The starting design is a nanobody, a single antibody domain that reaches its target mainly through three loops, CDR1 to CDR3. The target is the sulfurtransferase complex subunit TusC from Motilimonas, shown here as a sequence that may be only one domain of the protein. Numbering simply runs along each chain as shown, not by an antibody scheme.

Target, TusC: MKLAILNTQAPHGNANARESLDAVLALSAFTEQLTVLFSGDGVYQLQPNQQPQAIMQRHIEPMFKLLDLYDVESVFVSLEDCQQRHLDPTQLAIPVTALSASDFNQVLQQQQYLIKF
Starting nanobody: DVQLVESGGGLVQPGGSLRLSCAASGDTFGIILTGWYRQAPGKQRELVATISDDDKTNYADSVKGRFTISRDNAKNTVYLQMNSLRPEDTAVYYCNAYSRRRLGEIEAYWGQGTLVTVSS

Predicted starting complex, target first:
């Protein structure tokens, strides 16, 4: 099953970012073809140097460890959305592949299922 | 929509057992994965166990050998049997399900949680 988790919202409180981590935890064992994507305001979840006192700032490190544990290599971010928000995709908190708008859409179109946060 | 209702939480001594239930209602035909999460005070929520619609199970390392997830399709209920409980198992336990809503769309549903206290 080709399944995508799409993160579209900024890290406001713990709800959306935590639910995306919960989904990675559950769905990485359910399917071997998991793709994790960041677009829109979701790219702010990848910002480095967030202070550890914010619980949502810490969700990215556990997510990376989980993605590494299950060999999830398909972790993508929208290059356009990073540029519009003045984020450098080479300086993000976890390893991600920056995709053009057309490549990002093509990855989404190849998925059988999508869950959006 | 899917509604999830947890039950079976309570106070138990270390080494004891509890059985949690997660009853699903509503549009349950689309459910592909049901799981249990837990959150202790001041900690991040963590996955405990999952069961797929074809009965494939997965467990967190911290609970393997002690907890068992199972499903009764006639009752639309998923169970978490918790044995050899430890004080560090104290948490609010949440039931969660991922369900198909439309072609190509999956949505997550959550219960309200049930408290498990393991007191030494």

Structures and binding effects alike are computed here; none of them is a laboratory measurement.

The nanobody sits on a mostly greasy patch of the target. One side is helical, with R18, E19, D22, A23, L25, A26, L27, A29 and F30; the other is a strand running through Y113, L114, I115 and F117, with L3 on a neighboring strand and M1 at the chain's start. From CDR1, I32 leans on target F30, and L33 on A26 and F30. From CDR2, T50, S52 and N58 pack on A26, F30 and A29 in turn, while K56 hydrogen-bonds to the backbone of A29. CDR3 supplies Y98, against A23, L27 and I115 with a hydrogen bond to the backbone of A23; R100, on Y113; and G104 and I106, both paired backbone to backbone with L114. Framework residues Y37, R45, L47 and W110 cover the stretch from R18 to L25, with R45 in a salt bridge to D22.

The first step makes two substitutions together, I32F in CDR1 and A108M near the end of CDR3. I32 touches only F30 of the target, and A108 has no more than a faint contact with I115. The pair is worth a look, because it is predicted to improve binding to the target, and it becomes the current lead. F32 now spreads over M1, L3, L27 and F30, while M108 reaches E19 and F117. W110 gains a hydrogen bond to E19 but leaves D22, and Y98 loses its hydrogen bond to A23. Larger nonpolar side chains filling a greasy surface is a likely reason, though the two substitutions can't be credited separately.

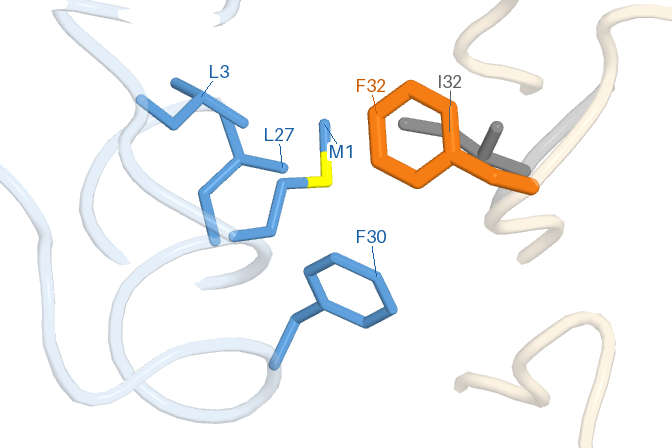
I32F in CDR1, with target residues M1, L3, L27 and F30; the old side chain is gray, the new one orange and the target's residues blue. In every panel, a dashed line is a polar contact in that particular model; some don't hold up in repeat predictions, and the text doesn't count them.

The next step is R100F, in CDR3. In the current lead, R100 lies against Y113 of the target. Incorporating R100F is predicted to boost affinity, so F100 is carried forward. The new ring packs on M1 as well as Y113. In exchange, F32 lets go of M1 and I106 of L3. The added contact with M1 is a plausible source of the gain.

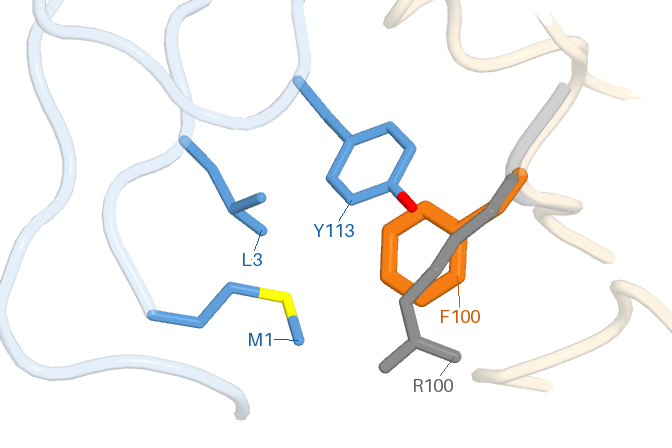
R100F in CDR3, with target residues M1, L3 and Y113.

M108R returns to the end of CDR3, where M108 packs on E19 and F117 of the target. Predicted consequence of M108R: preserved binding, about level with the current lead, which stays as it is. R108 keeps both contacts and adds a salt bridge and a backbone hydrogen bond to E19; R45 gains a salt bridge to E19 too. That these additions bring no predicted gain may reflect the cost of taking charged groups out of water.

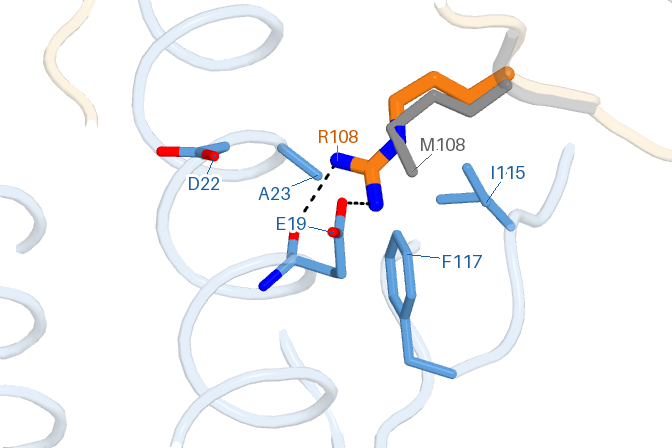
M108R in CDR3, with target residues E19, D22, A23, I115 and F117.

Two substitutions come together in the next step: L33F in CDR1 and E105A in CDR3. L33 packs on A26 and F30 of the target, whereas E105 only grazes Y113 and L114. The pair is worth a look, because it is predicted to impair binding badly; the current lead is kept. The model doesn't settle on a reliable placement for either new residue, so there are no new contacts to read. The larger ring may be too big for the space L33 fills, but this step can't separate it from the loss of E105.

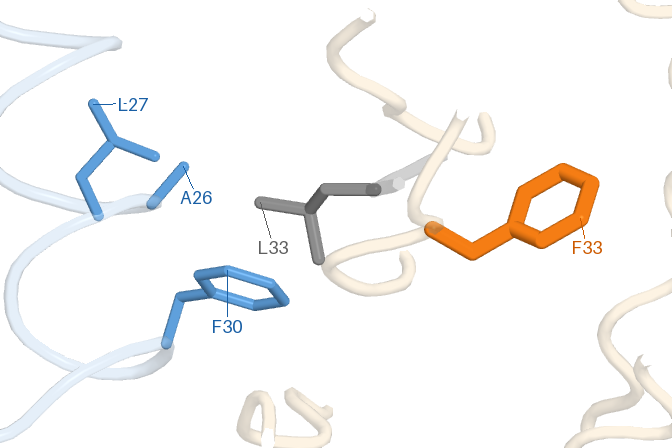
L33F in CDR1, with target residues A26, L27 and F30.

Y98F removes a single hydroxyl from the middle of CDR3. Y98 packs on A23, A26, L27 and I115 of the target, and in the current lead it no longer has a hydrogen bond there. Incorporating Y98F is predicted to boost affinity, and F98 joins the lead. It keeps all four contacts, while I106 loses its side-chain packing on L114. The likely gain is in no longer burying a polar hydroxyl without a partner on a greasy surface.

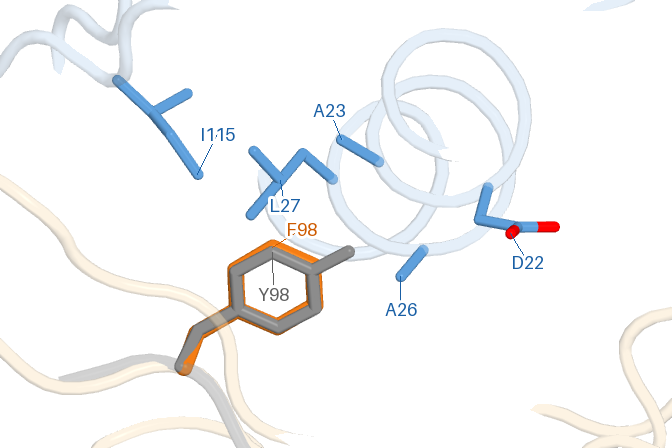
Y98F in CDR3, with target residues D22, A23, A26, L27 and I115.

F100K puts a positive charge back at position 100, where F100 packs on M1 and Y113 of the target. Predicted consequence of F100K: preserved binding, so F100 stays. K100 touches the same two residues, F32 regains M1, I106 regains L3, and W110 hydrogen-bonds to E19. A lysine's long carbon chain can probably cover M1 and Y113 much as the ring does.

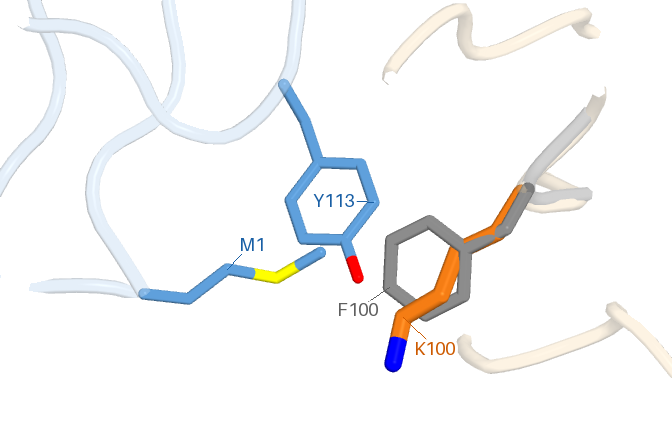
F100K in CDR3, with target residues M1 and Y113.

M108N swaps a long nonpolar side chain for a short polar one. M108 now packs on E19, A23 and F117 of the target. The substitution is worth a look, because it is predicted to impair binding, and the lead is unchanged. N108 gives up all three contacts and settles on I115 instead. It is probably too short to span the same ground, and its polar end suits I115 poorly.

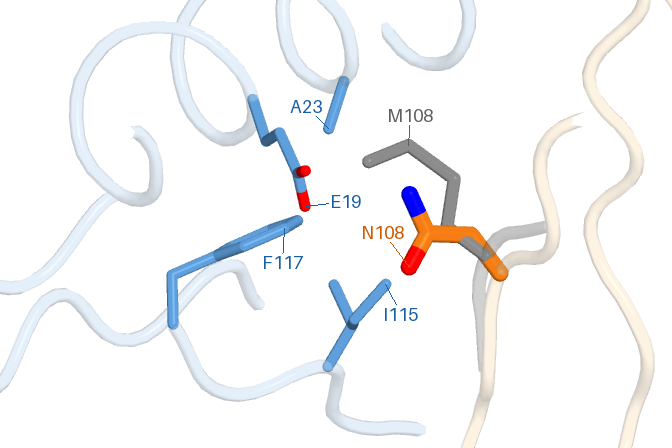
M108N in CDR3, with target residues E19, A23, I115 and F117.

The next step pairs L33Y in CDR1 with K56Y in CDR2. L33 packs on A26 and F30 of the target; K56, by now, has only a loose brush with A29 and F30. Incorporating both is predicted to reduce affinity sharply, and neither is carried forward. Y33 stays on F30 and hydrogen-bonds to the backbone of A26, but Y56 finds no lasting contact. Nearby, Y37 leaves D22 for L25 and A26, and F32 loses L27. The added bulk seems to disturb its neighbors, though which tyrosine is responsible remains open.

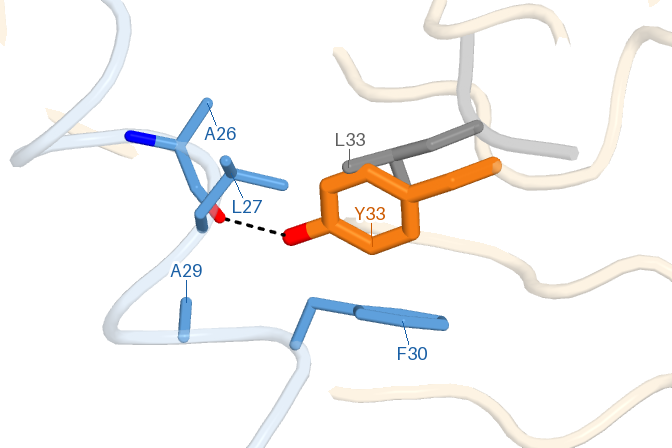
L33Y in CDR1, with target residues A26, L27, A29 and F30.

S52A trims a hydroxyl from CDR2, where S52 packs on F30 of the target. Predicted consequence of S52A: preserved binding, and S52 remains in the lead. A52 still packs on F30. The hydroxyl makes no hydrogen bond to the target, so losing it probably costs little.

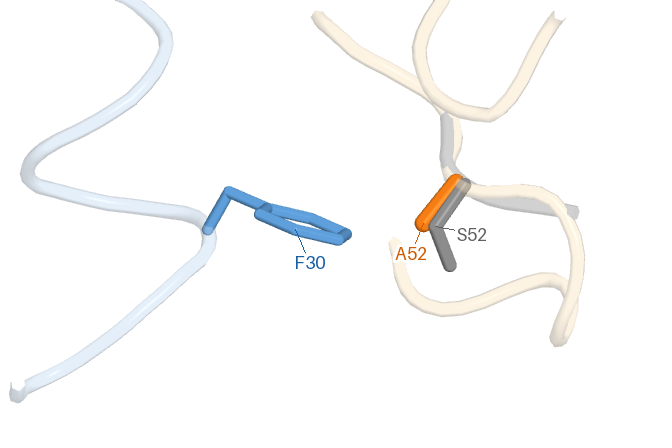
S52A in CDR2, with target residue F30.

E105N and M108N arrive together in CDR3. E105 has marginal contact with Y113 and L114 of the target, and M108 packs on E19, A23 and F117. The pair is worth a look, because it is predicted to impair binding, and the current lead stands. N105 keeps only a trace of contact with L114, and N108 again sits on I115 alone. M108N by itself also weakens predicted binding, so it may account for much of this result; E105N has not been isolated.

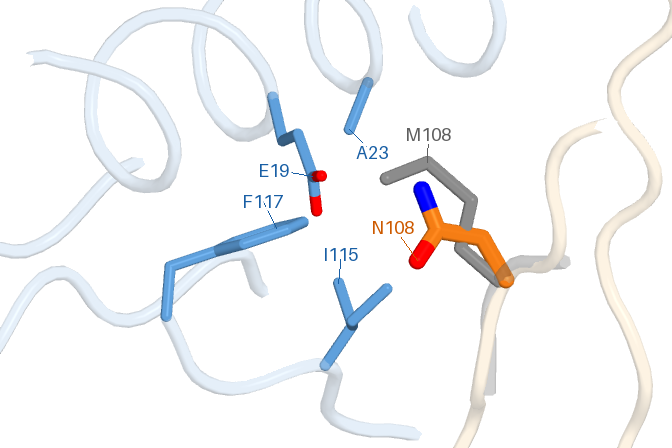
M108N, made together with E105N, with target residues E19, A23, I115 and F117.

F100Y adds a hydroxyl to the ring that packs on M1 and Y113 of the target. Incorporating F100Y is predicted not to alter affinity, and F100 stays. Y100 keeps both contacts, and I106 picks up L3. The hydroxyl gains no hydrogen bond to the target, which fits the level result.

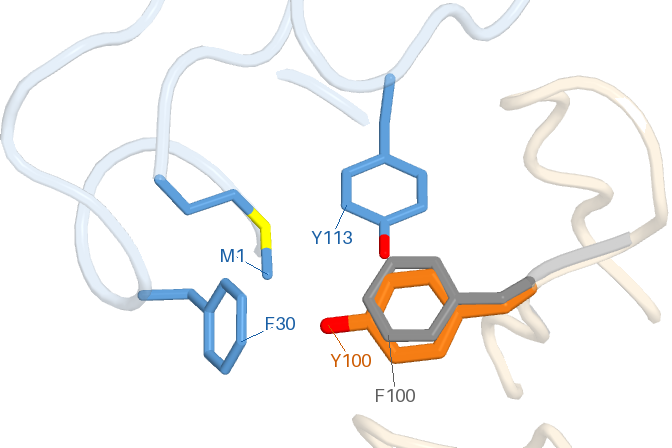
F100Y in CDR3, with target residues M1, F30 and Y113.

M108I keeps position 108 nonpolar but makes it shorter and branched. M108 packs on E19, A23 and F117 of the target. Predicted consequence of M108I: weakened binding, so M108 holds its place. I108 keeps F117 and adds I115, but loses E19 and A23. Y37 drops its hydrogen bond to the backbone of D22, F98 loses I115, and I106 packs on L114 again. The shorter side chain probably can't reach the helix and the strand at once.

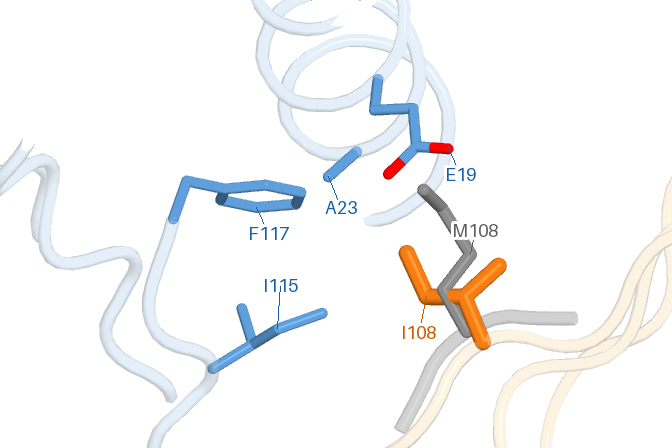
M108I in CDR3, with target residues E19, A23, I115 and F117.

K56H changes a CDR2 residue that only skims A29 and F30 of the target. It is worth a look, because it is predicted not to move binding, and K56 stays. H56 has no steady contact with the target, while W110 gains a hydrogen bond to E19. With so little contact to lose, a level result is unsurprising.

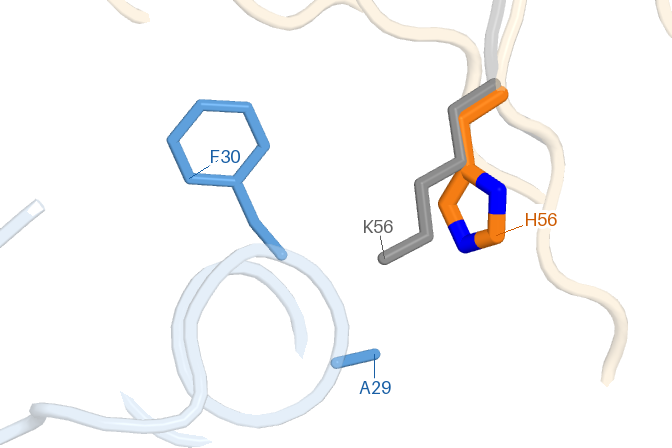
K56H in CDR2, with target residues A29 and F30.

M108Y places an aromatic ring where M108 packs on E19, A23 and F117 of the target. Incorporating M108Y is predicted to reduce affinity sharply, and the lead is unchanged. Yet Y108 hydrogen-bonds to E19 and packs on E19, I115 and F117, losing only A23, while Q44 picks up R18. These contacts don't explain so large a drop; a bulky, rigid ring may strain the loop, but that is only a guess.

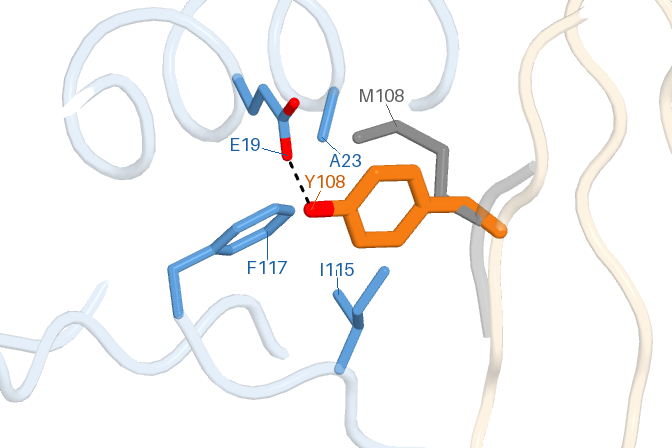
M108Y in CDR3, with target residues E19, A23, I115 and F117.

F98Q trades the central ring of CDR3 for a polar chain. F98 packs on A23, A26, L27 and I115 of the target. Predicted consequence of F98Q: weakened binding, so F98 is retained. Q98 holds only L27, although I106 regains its packing on L114. A polar amide is likely a poor match for these nonpolar neighbors.

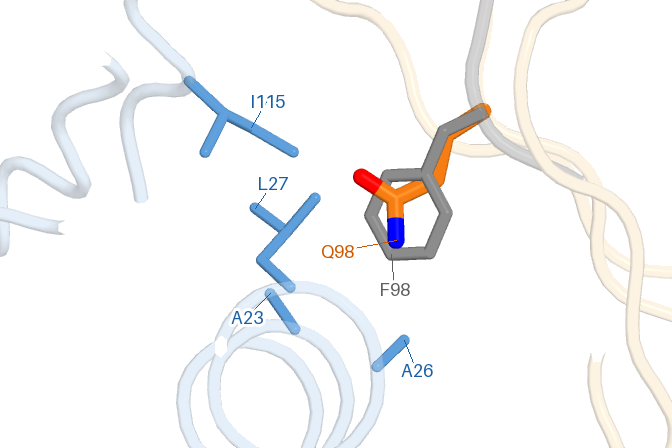
F98Q in CDR3, with target residues A23, A26, L27 and I115.

G104N gives a side chain to a CDR3 residue that meets L114 of the target backbone to backbone. It is worth a look, because it is predicted not to move binding, and G104 stays. N104 keeps that pairing, hydrogen-bonds to the backbone of Q112 and packs on Y113, while I106 regains L3. The contacts don't show why these additions bring no gain.

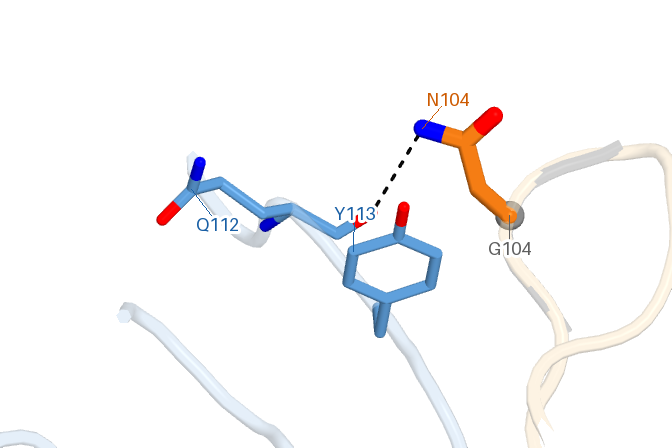
G104N in CDR3, with target residues Q112 and Y113.

The best design overall is therefore the lead that carries I32F, A108M, R100F and Y98F, and its predicted binding is far stronger than the starting nanobody's.

Final nanobody: DVQLVESGGGLVQPGGSLRLSCAASGDTFGIFLTGWYRQAPGKQRELVATISDDDKTNYADSVKGRFTISRDNAKNTVYLQMNSLRPEDTAVYYCNAFSFRRLGEIEMYWGQGTLVTVSS

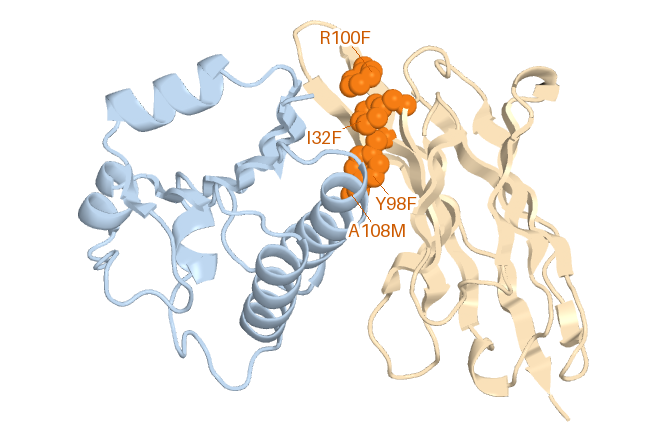
The whole final complex, with the target pale blue, the binder pale orange, and the side chains that differ from the start shown as orange spheres.

What the predictions favor on this target is a nonpolar core framed by a few polar anchors. Position 98 carries the center, over A23, A26, L27 and I115, and wants a flat, fully nonpolar ring: phenylalanine does better than tyrosine, and glutamine does worse than phenylalanine. Position 108 wants length and flexibility to bridge E19, A23 and F117. Methionine serves well and arginine about equally, while asparagine, isoleucine and especially tyrosine are best avoided.

Position 100 needs a side chain that covers both M1 and Y113. Phenylalanine, tyrosine and lysine all do so and come out level, so neither a ring nor the absence of charge is essential. At position 32, phenylalanine sits well against L27 and F30, but its benefit was seen only together with A108M. Leucine at 33 is the safe choice against A26 and F30; both designs with a ring there fare far worse, though each carries a second substitution.

Positions 52, 56 and 104 tolerate the changes tried and offer little predicted gain. Around this core, Y37 and R45 hold D22, and G104 and I106 pair with the backbone of L114. These anchors seem worth keeping, although Y37, R45 and I106 were never varied. New polar contacts at the rim deserve caution: at 108 and 104, extra hydrogen bonds or salt bridges bring no predicted improvement.